# Mutating an antibody Fv against a Knr4/Smi1-like protein

The target was a Knr4/Smi1-like domain-containing protein from Streptomyces, possibly a single domain of it.

Target sequence: MDFADFVALIDETRRLHPWWLAGFEPMRATEEDLDHVRRELSISLPADYLRFMSEIGGGAFGFMDIFPARSDSPQRDDVVAVNSQSWCPANFYAFAPVGTGDLWGFSRDGDEAIDGVFFLDHEDGSLTSEGMGFLDFLAANALRPR

The binder was an antibody Fv with heavy and light variable domains.

Starting design: VH: QVQLQQPGTDLVKPGASVKLSCKASGYDITYMLLHWVKQRPGQGLEWIGNIYASSGSTNQNEKFKNKATLTVDKSSSTAYMHLSSLTSEDSAVYYCAILKDLHDYWGQGTTLTVSS VL: DIVMTQSQKFMSTSVGDRVSVTCKASQNIGDYLAWYQQKPGQSPKALIYSASTRASGVPDRFTGSGSGTDFTLTISDVQSEDLTEYFCEQNEDYPYTFGGGTKLEIK

Predicted structure:
Amino acid sequence: MDFADFVALIDETRRLHPWWLAGFEPMRATEEDLDHVRRELSISLPADYLRFMSEIGGGAFGFMDIFPARSDSPQRDDVVAVNSQSWCPANFYAFAPVGTGDLWGFSRDGDEAIDGVFFLDHEDGSLTSEGMGFLDFLAANALRPR
Amino acid sequence: QVQLQQPGTDLVKPGASVKLSCKASGYDITYMLLHWVKQRPGQGLEWIGNIYASSGSTNQNEKFKNKATLTVDKSSSTAYMHLSSLTSEDSAVYYCAILKDLHDYWGQGTTLTVSS
Amino acid sequence: DIVMTQSQKFMSTSVGDRVSVTCKASQNIGDYLAWYQQKPGQSPKALIYSASTRASGVPDRFTGSGSGTDFTLTISDVQSEDLTEYFCEQNEDYPYTFGGGTKLEIK
Repeated sequence: MDFADFVALIDETRRLHPWWLAGFEPMRATEEDLDHVRRELSISLPADYLRFMSEIGGGAFGFMDIFPARSDSPQRDDVVAVNSQSWCPANFYAFAPVGTGDLWGFSRDGDEAIDGVFFLDHEDGSLTSEGMGFLDFLAANALRPR
Repeated sequence: QVQLQQPGTDLVKPGASVKLSCKASGYDITYMLLHWVKQRPGQGLEWIGNIYASSGSTNQNEKFKNKATLTVDKSSSTAYMHLSSLTSEDSAVYYCAILKDLHDYWGQGTTLTVSS
Repeated sequence: DIVMTQSQKFMSTSVGDRVSVTCKASQNIGDYLAWYQQKPGQSPKALIYSASTRASGVPDRFTGSGSGTDFTLTISDVQSEDLTEYFCEQNEDYPYTFGGGTKLEIK
């Protein structure tokens, strides 16, 4: 789906299930925050992801916990902290925990993260495609119970 | 292998509070979504709520919103459930769990006894 | 809250038999239904997700069926270790809710 359809779905979800998003306190990324991520990870990111991070924001977005672009709290990991872990593969950019110790993210081709959600298995490091783009994946997994 | 360790028993007096612990090992607790489940003797299971360890964000059963508070201490790899104003109705086995479609991981459960 | 009803609290069966445990939801939950097994003194263990998908390591004799409001766990060729308690659970909406349980006993 495009971003406008995704925003409409958020509005519909708030209308039909107001409690699903009631606890969402958005952590919107500034352009400085996104420049920090690009610089620290030497990466370019999908357009829909960047727009989500700046206009909607990370945090407890429905039934997913989206890592923020930047956090000043030692109690909250941001995307730089997560993606700098030694066990996080160099060909991967994580944007959310699965809840099992595994991660959801994008595959990297060199310095470019490609729109398309992958599951990272933390035990063997394998990547499995979820078969969806970022916004479709959030619609299915953040805007519905898991 | 992920393992969730819980103390086997806890004995407390009515009106007191208790903090039940759930220690994760085998993987970093930071990326876990931890569920808490209550089971009274001879009865079914009740879902209390869950917590994302990465953010501290919670979803709770409204039945328990004034009874239970869920927290995580990432530095000790331990999740906690604080139960307040204890009564005999709070006597139960309490489980922490990671629930997933293909695999689930459960703690052994803590048997809480509220007795004068 | 979505009420999950297991109308039979106890069922008698014999090793080698086929038995069906039923669960009814108070509203349409699609296929957002799981089955759990719990042995005495142990934690619950998932058997079935999404009404019919077997969890890893669960024997083929366990099958789940149904959708909407009426669900069934069928155990073919019952083994002695299967003579324990079974719970259904819905995860369509918060709060997640469980059935009251069905205990299988030797006839």

The site lay mostly in the target's loops, including Ala60 to Asp65, Val98 to Asp102 and Arg144 to Arg146, with Trp19 and Trp20 on a helix. Residues are numbered sequentially along each chain, and those labelled heavy or light belong to the binder. All structures and binding effects were computed with a model, not measured. Each mutant was made from, and compared with, the best design so far, called the working design.

## Light D93N

Light Asp93, in CDR-L3, hydrogen-bonded to target Trp20. D93N was predicted to weaken binding and was not kept. The mutant had no reliable pose. Asparagine is similar in size but uncharged, so the carboxylate may have been the better partner for the tryptophan in this setting.

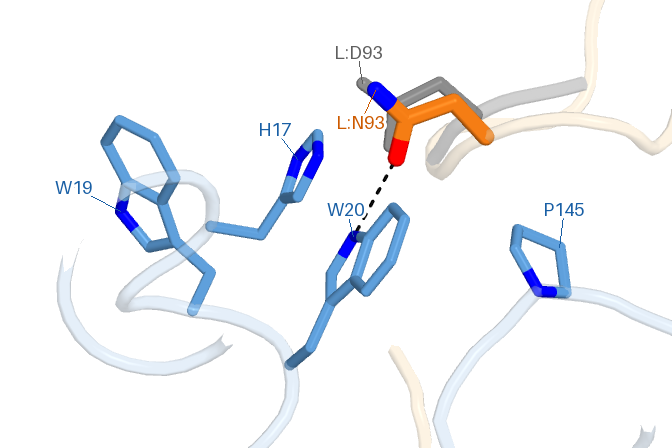
Light D93N near target Trp19 and Trp20, with the old side chain gray, the new one orange and target residues blue. Here and below, any dashes link polar atoms that lie close in one sampled model; some don't hold up in repeat predictions, and the text doesn't count them.

## Heavy M32H

Heavy Met32, in CDR-H1, only grazed target Gly99 and Gly101. Against the working design, M32H lost heavily on predicted affinity. It could not be placed with confidence. Such marginal contacts do not explain the loss, though a rigid, polar ring might have disturbed the loop's shape.

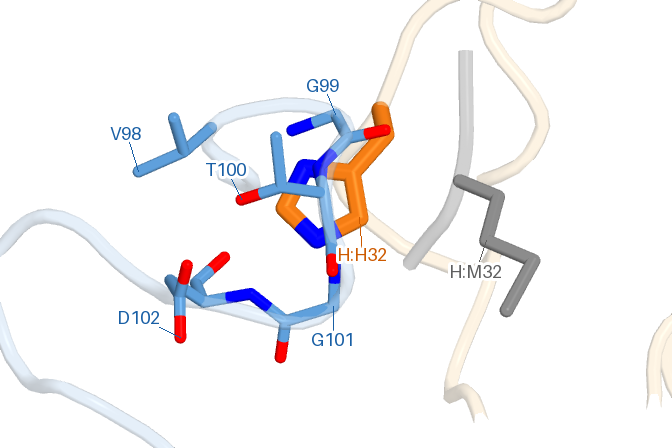
Heavy M32H, laid onto the earlier design's pose, beside target Gly99, Thr100 and Gly101.

## Light D93H

This mutation put histidine in place of light Asp93, the hydrogen-bond partner of target Trp20. In the model, D93H seemed to hurt binding, and the pose was uncertain. Like asparagine, histidine removed the negative charge, which this arrangement of the interface may have favored.

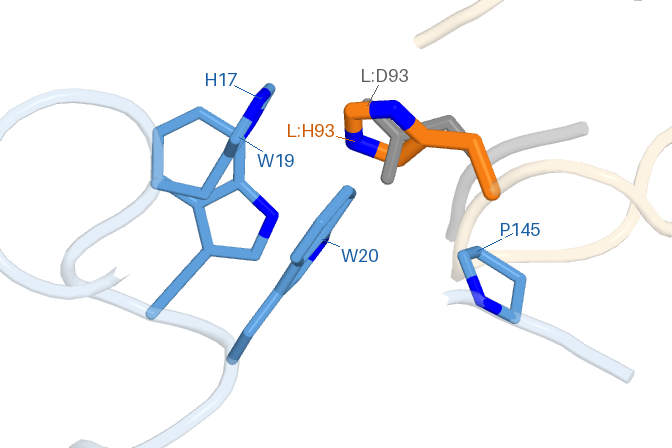
Light D93H near target His17, Trp19 and Trp20.

## Light Y32M

Light Tyr32, in CDR-L1, hydrogen-bonded to target Arg144 and packed against it. With Y32M, computed binding was about level, and the working design stayed.

Methionine lay against target Arg146 instead. Heavy His103 gained contact with target Thr100, while heavy Ser55 lost its backbone hydrogen bond to target Asp65. The gains and losses may have roughly cancelled.

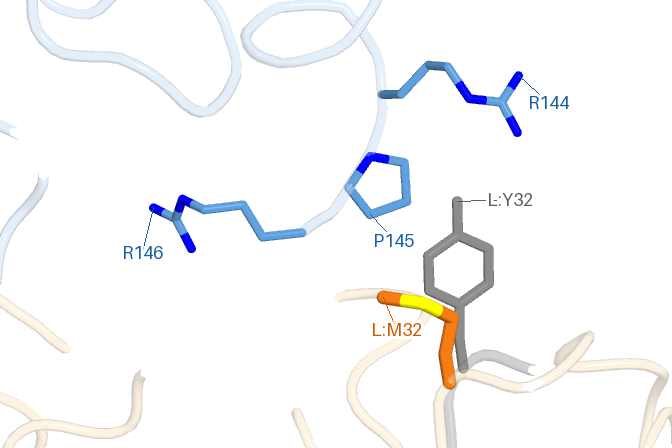
Light Y32M beside target Arg144, Pro145 and Arg146.

## Heavy S57R + light D93N

Heavy Ser57, in CDR-H2, made only faint contact with target Ala60, and light Asp93 bonded to target Trp20. Together, S57R + D93N weakened predicted binding and were set aside. No dependable pose emerged. D93N had already been unfavorable alone, so the loss could not be assigned to the arginine.

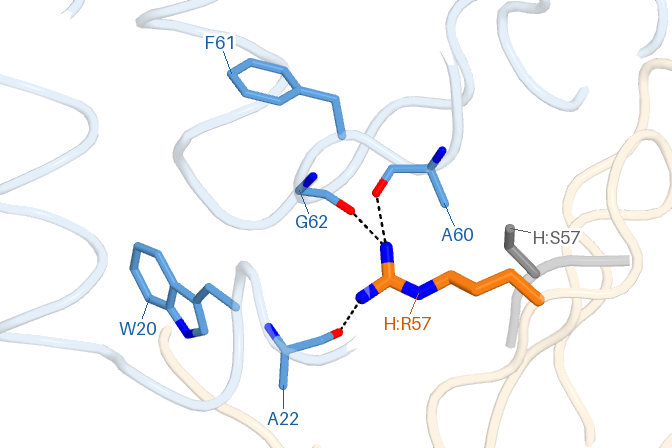
Heavy S57R near target Ala60, Phe61 and Gly62.

## Heavy S54Y

Heavy Ser54, in CDR-H2, hydrogen-bonded to target Asp65. The S54Y mutant fell behind the working design on modelled affinity.

Tyrosine bonded to target Asp65 and Arg76 and packed against both, as well as Phe67. However, heavy Tyr52 lost its hydrogen bond to target Arg146, and heavy Ser55 its backbone bond to Asp65. The larger side chain probably made its contacts at its neighbors' expense.

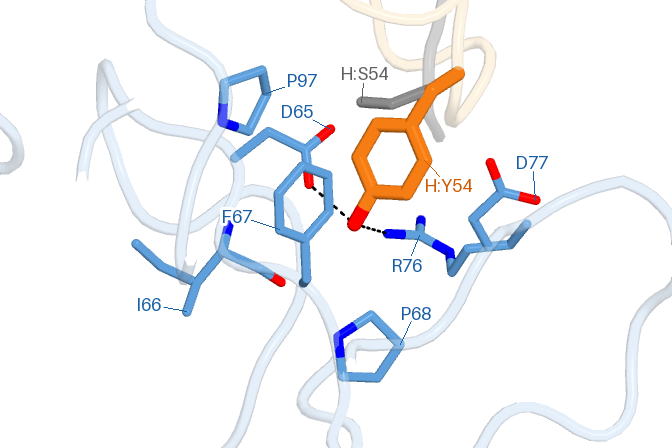
Heavy S54Y among target Asp65, Phe67 and Arg76.

## Heavy S54L + light Y96G

Heavy Ser54 bonded to target Asp65, and light Tyr96, in CDR-L3, to the backbone of target Arg146. S54L + Y96G seemed to hurt computed binding badly and left the pose unresolved. Leucine's side chain cannot hydrogen-bond and glycine has none, so either mutation could have contributed.

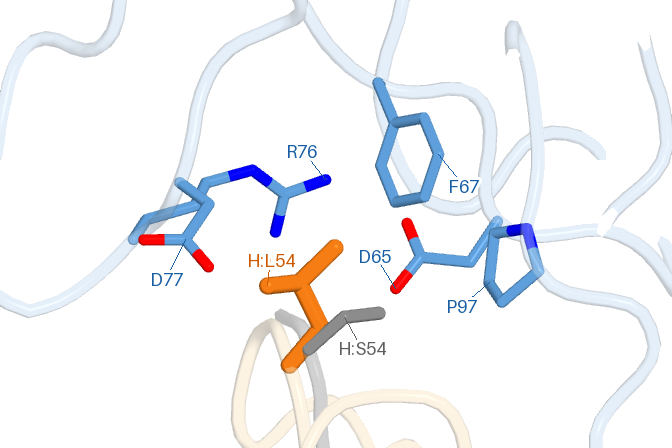
Heavy S54L near target Asp65, Phe67 and Arg76.

## Heavy Y31E

Heavy Tyr31, in CDR-H1, nestled among target Phe67, Val82, Trp87, Pro97, Gly101 and Leu103, its backbone bonding to those of Gly99 and Gly101. With Y31E, predicted binding dropped sharply. The model found no convincing pose. Glutamate likely offered this largely hydrophobic pocket too little nonpolar surface, along with a charge that was costly to bury.

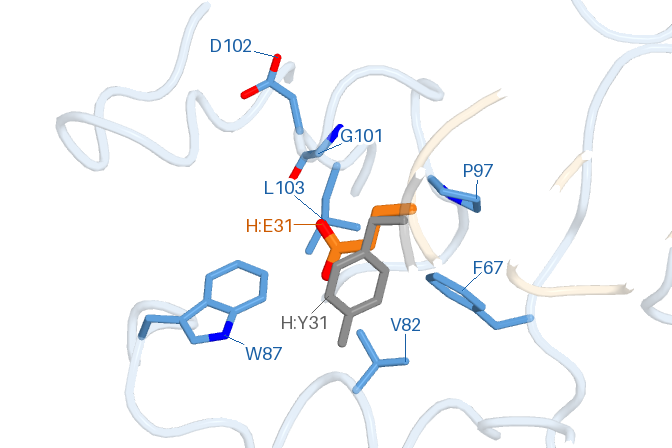
Heavy Y31E, laid onto the earlier design's pose, among target Phe67, Trp87, Pro97 and Leu103.

## Heavy Y27H + Y31W

Heavy Tyr27, also in CDR-H1, bonded to the backbone of target Gly101 and packed against Gly101 and His122, while heavy Tyr31 occupied the pocket. Y27H + Y31W was predicted to weaken binding.

Histidine preserved its position's contacts. Tryptophan touched the same pocket residues but lost the backbone bond to Gly101. The hydrogen bond from heavy Tyr52 to target Arg146 also disappeared, as did the packing of heavy Lys74 against target Gln75. The larger ring may have shifted the fit, but neither mutation was tested alone.

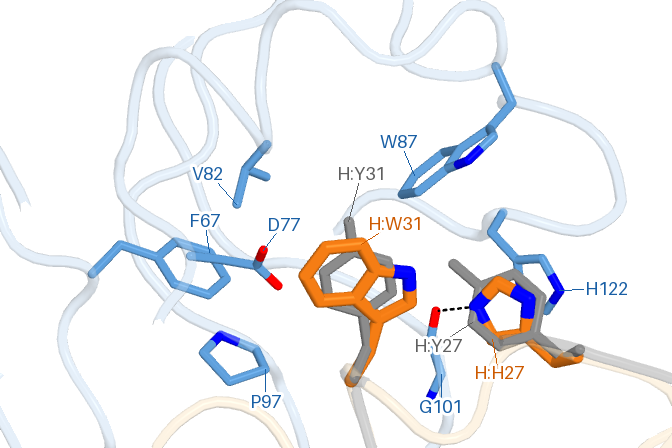
Heavy Y27H + Y31W with target Phe67, Trp87, Gly101 and His122.

## Heavy Y31R + S55R

Heavy Tyr31 filled the pocket, and heavy Ser55, in CDR-H2, bonded to target Asp65 through backbone and side chain while touching target Arg76. Y31R + S55R lost by a wide margin on predicted affinity and had no trustworthy pose. A charge in the pocket was again a plausible cause, although the other arginine might also have been repelled by Arg76.

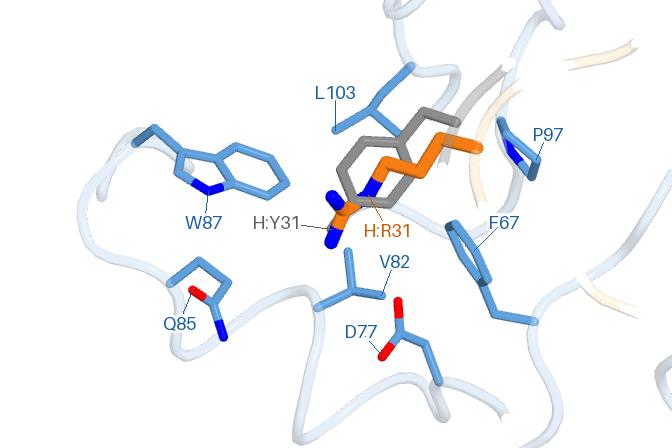
Heavy Y31R among target Phe67, Val82, Trp87 and Leu103.

## Light Y94F

Light Tyr94, in CDR-L3, rested against target Phe63. Y94F seemed to matter little for modelled binding and was not adopted. Phenylalanine kept the contact, suggesting that the hydroxyl was dispensable. Heavy Ser55 again lost its backbone bond to target Asp65, at little apparent cost.

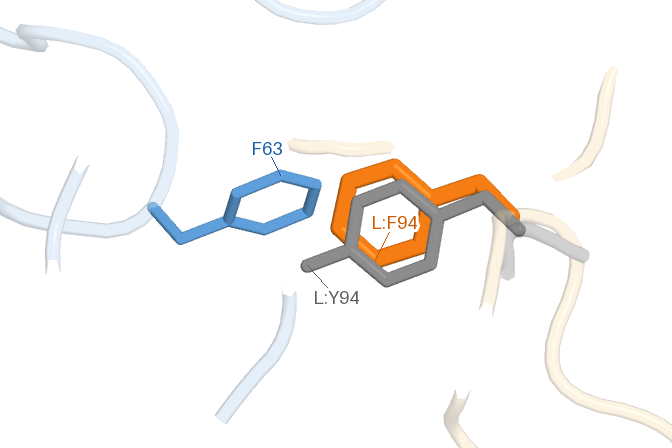
Light Y94F against target Phe63.

## Heavy Y52P

Heavy Tyr52, in CDR-H2, hydrogen-bonded to target Arg146 and the backbone of Phe63, and packed against Met64 and Asp65. With Y52P, computed binding fell far below that of the working design. The pose could not be established. Proline removed both ring and hydroxyl, and its constrained backbone may have distorted the loop.

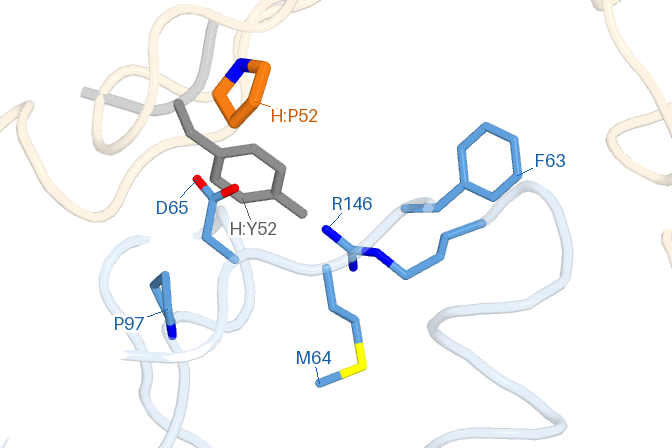
Heavy Y52P near target Phe63, Met64, Asp65 and Arg146.

## Heavy L33I + S57R

Heavy Leu33, in CDR-H1, packed against target Gly99 and shared a backbone hydrogen bond with it, while heavy Ser57 just brushed target Ala60. L33I + S57R greatly improved predicted binding and became the working design.

Isoleucine retained the Gly99 contacts. Arginine packed against Ala60, bonded to the backbones of target Gly62 and Met64, and formed a salt bridge with Asp65. Heavy Gln1 gained a backbone bond to target Glu123, and light Tyr96 reached target Pro145. Heavy Tyr31 lost contact with target Val82, and heavy Tyr52 with Met64 and Arg146.

Arginine's long, charged side chain plausibly suited the loop's carbonyls and carboxylate. Yet neither mutation was isolated, and S57R had fared poorly alongside light D93N, so the credit belonged to the pair.

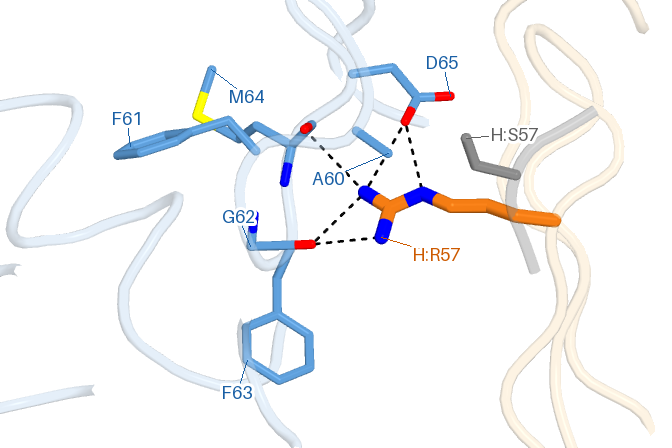
Heavy S57R with target Ala60, Gly62, Met64 and Asp65.

## Light D93N with heavy L33I + S57R

In the new working design, light Asp93 both bonded to and packed against target Trp20. Here the D93N mutant won on predicted affinity and was carried forward.

Asparagine packed against target Trp19 instead, and the backbone of light Glu92 bonded to Trp20. Light Tyr32 shifted its packing from target Arg144 to Pro145, while light Tyr96 lost its contacts with Pro145 and Arg146. The heavy-chain mutations may have allowed the light chain to settle differently. The earlier S57R + D93N mutant lacked only L33I, suggesting that the isoleucine mattered in this combination despite its unchanged contacts.

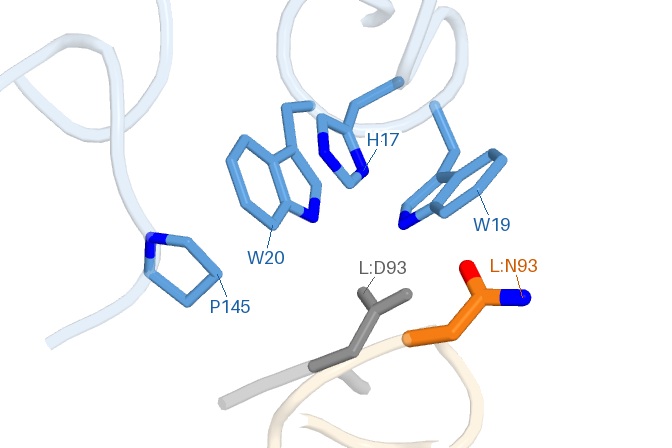
Light D93N near target Trp19, Trp20 and Pro145.

## Heavy L33I + S57R + light D93N

The best design overall carried these three mutations. It had a confidently modelled interface and far better predicted binding than the starting design.

Final design: VH: QVQLQQPGTDLVKPGASVKLSCKASGYDITYMILHWVKQRPGQGLEWIGNIYASSGRTNQNEKFKNKATLTVDKSSSTAYMHLSSLTSEDSAVYYCAILKDLHDYWGQGTTLTVSS VL: DIVMTQSQKFMSTSVGDRVSVTCKASQNIGDYLAWYQQKPGQSPKALIYSASTRASGVPDRFTGSGSGTDFTLTISDVQSEDLTEYFCEQNENYPYTFGGGTKLEIK

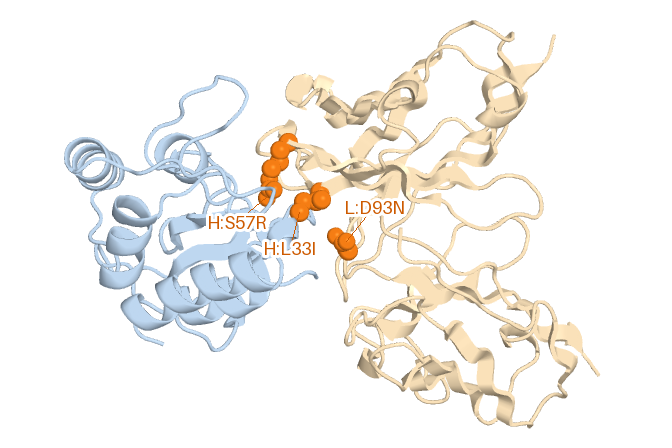
The final complex, with the target pale blue, the binder pale orange and the side chains that differ from the start as orange spheres.

## What the target wants from a binder

The predictions favored tyrosine at heavy 31, in the pocket lined by target Phe67, Trp87, Pro97 and Leu103, with backbone bonds from CDR-H1 to the Gly99 loop. Around target Asp65, they favored heavy Tyr52, small hydroxyl side chains at heavy 54 and 55, and heavy Arg57 paired with heavy Ile33. Light Asn93, beside target Trp19, was favored only once that pair was present. In the starting design, light 32 tolerated methionine and light 94 phenylalanine.

The predictions argued against charge at heavy 31, histidine at heavy 32 or light 93, proline at heavy 52 and bulk at heavy 54. They also showed that extra contacts need not help, and that a mutation's value could depend on the rest of the design.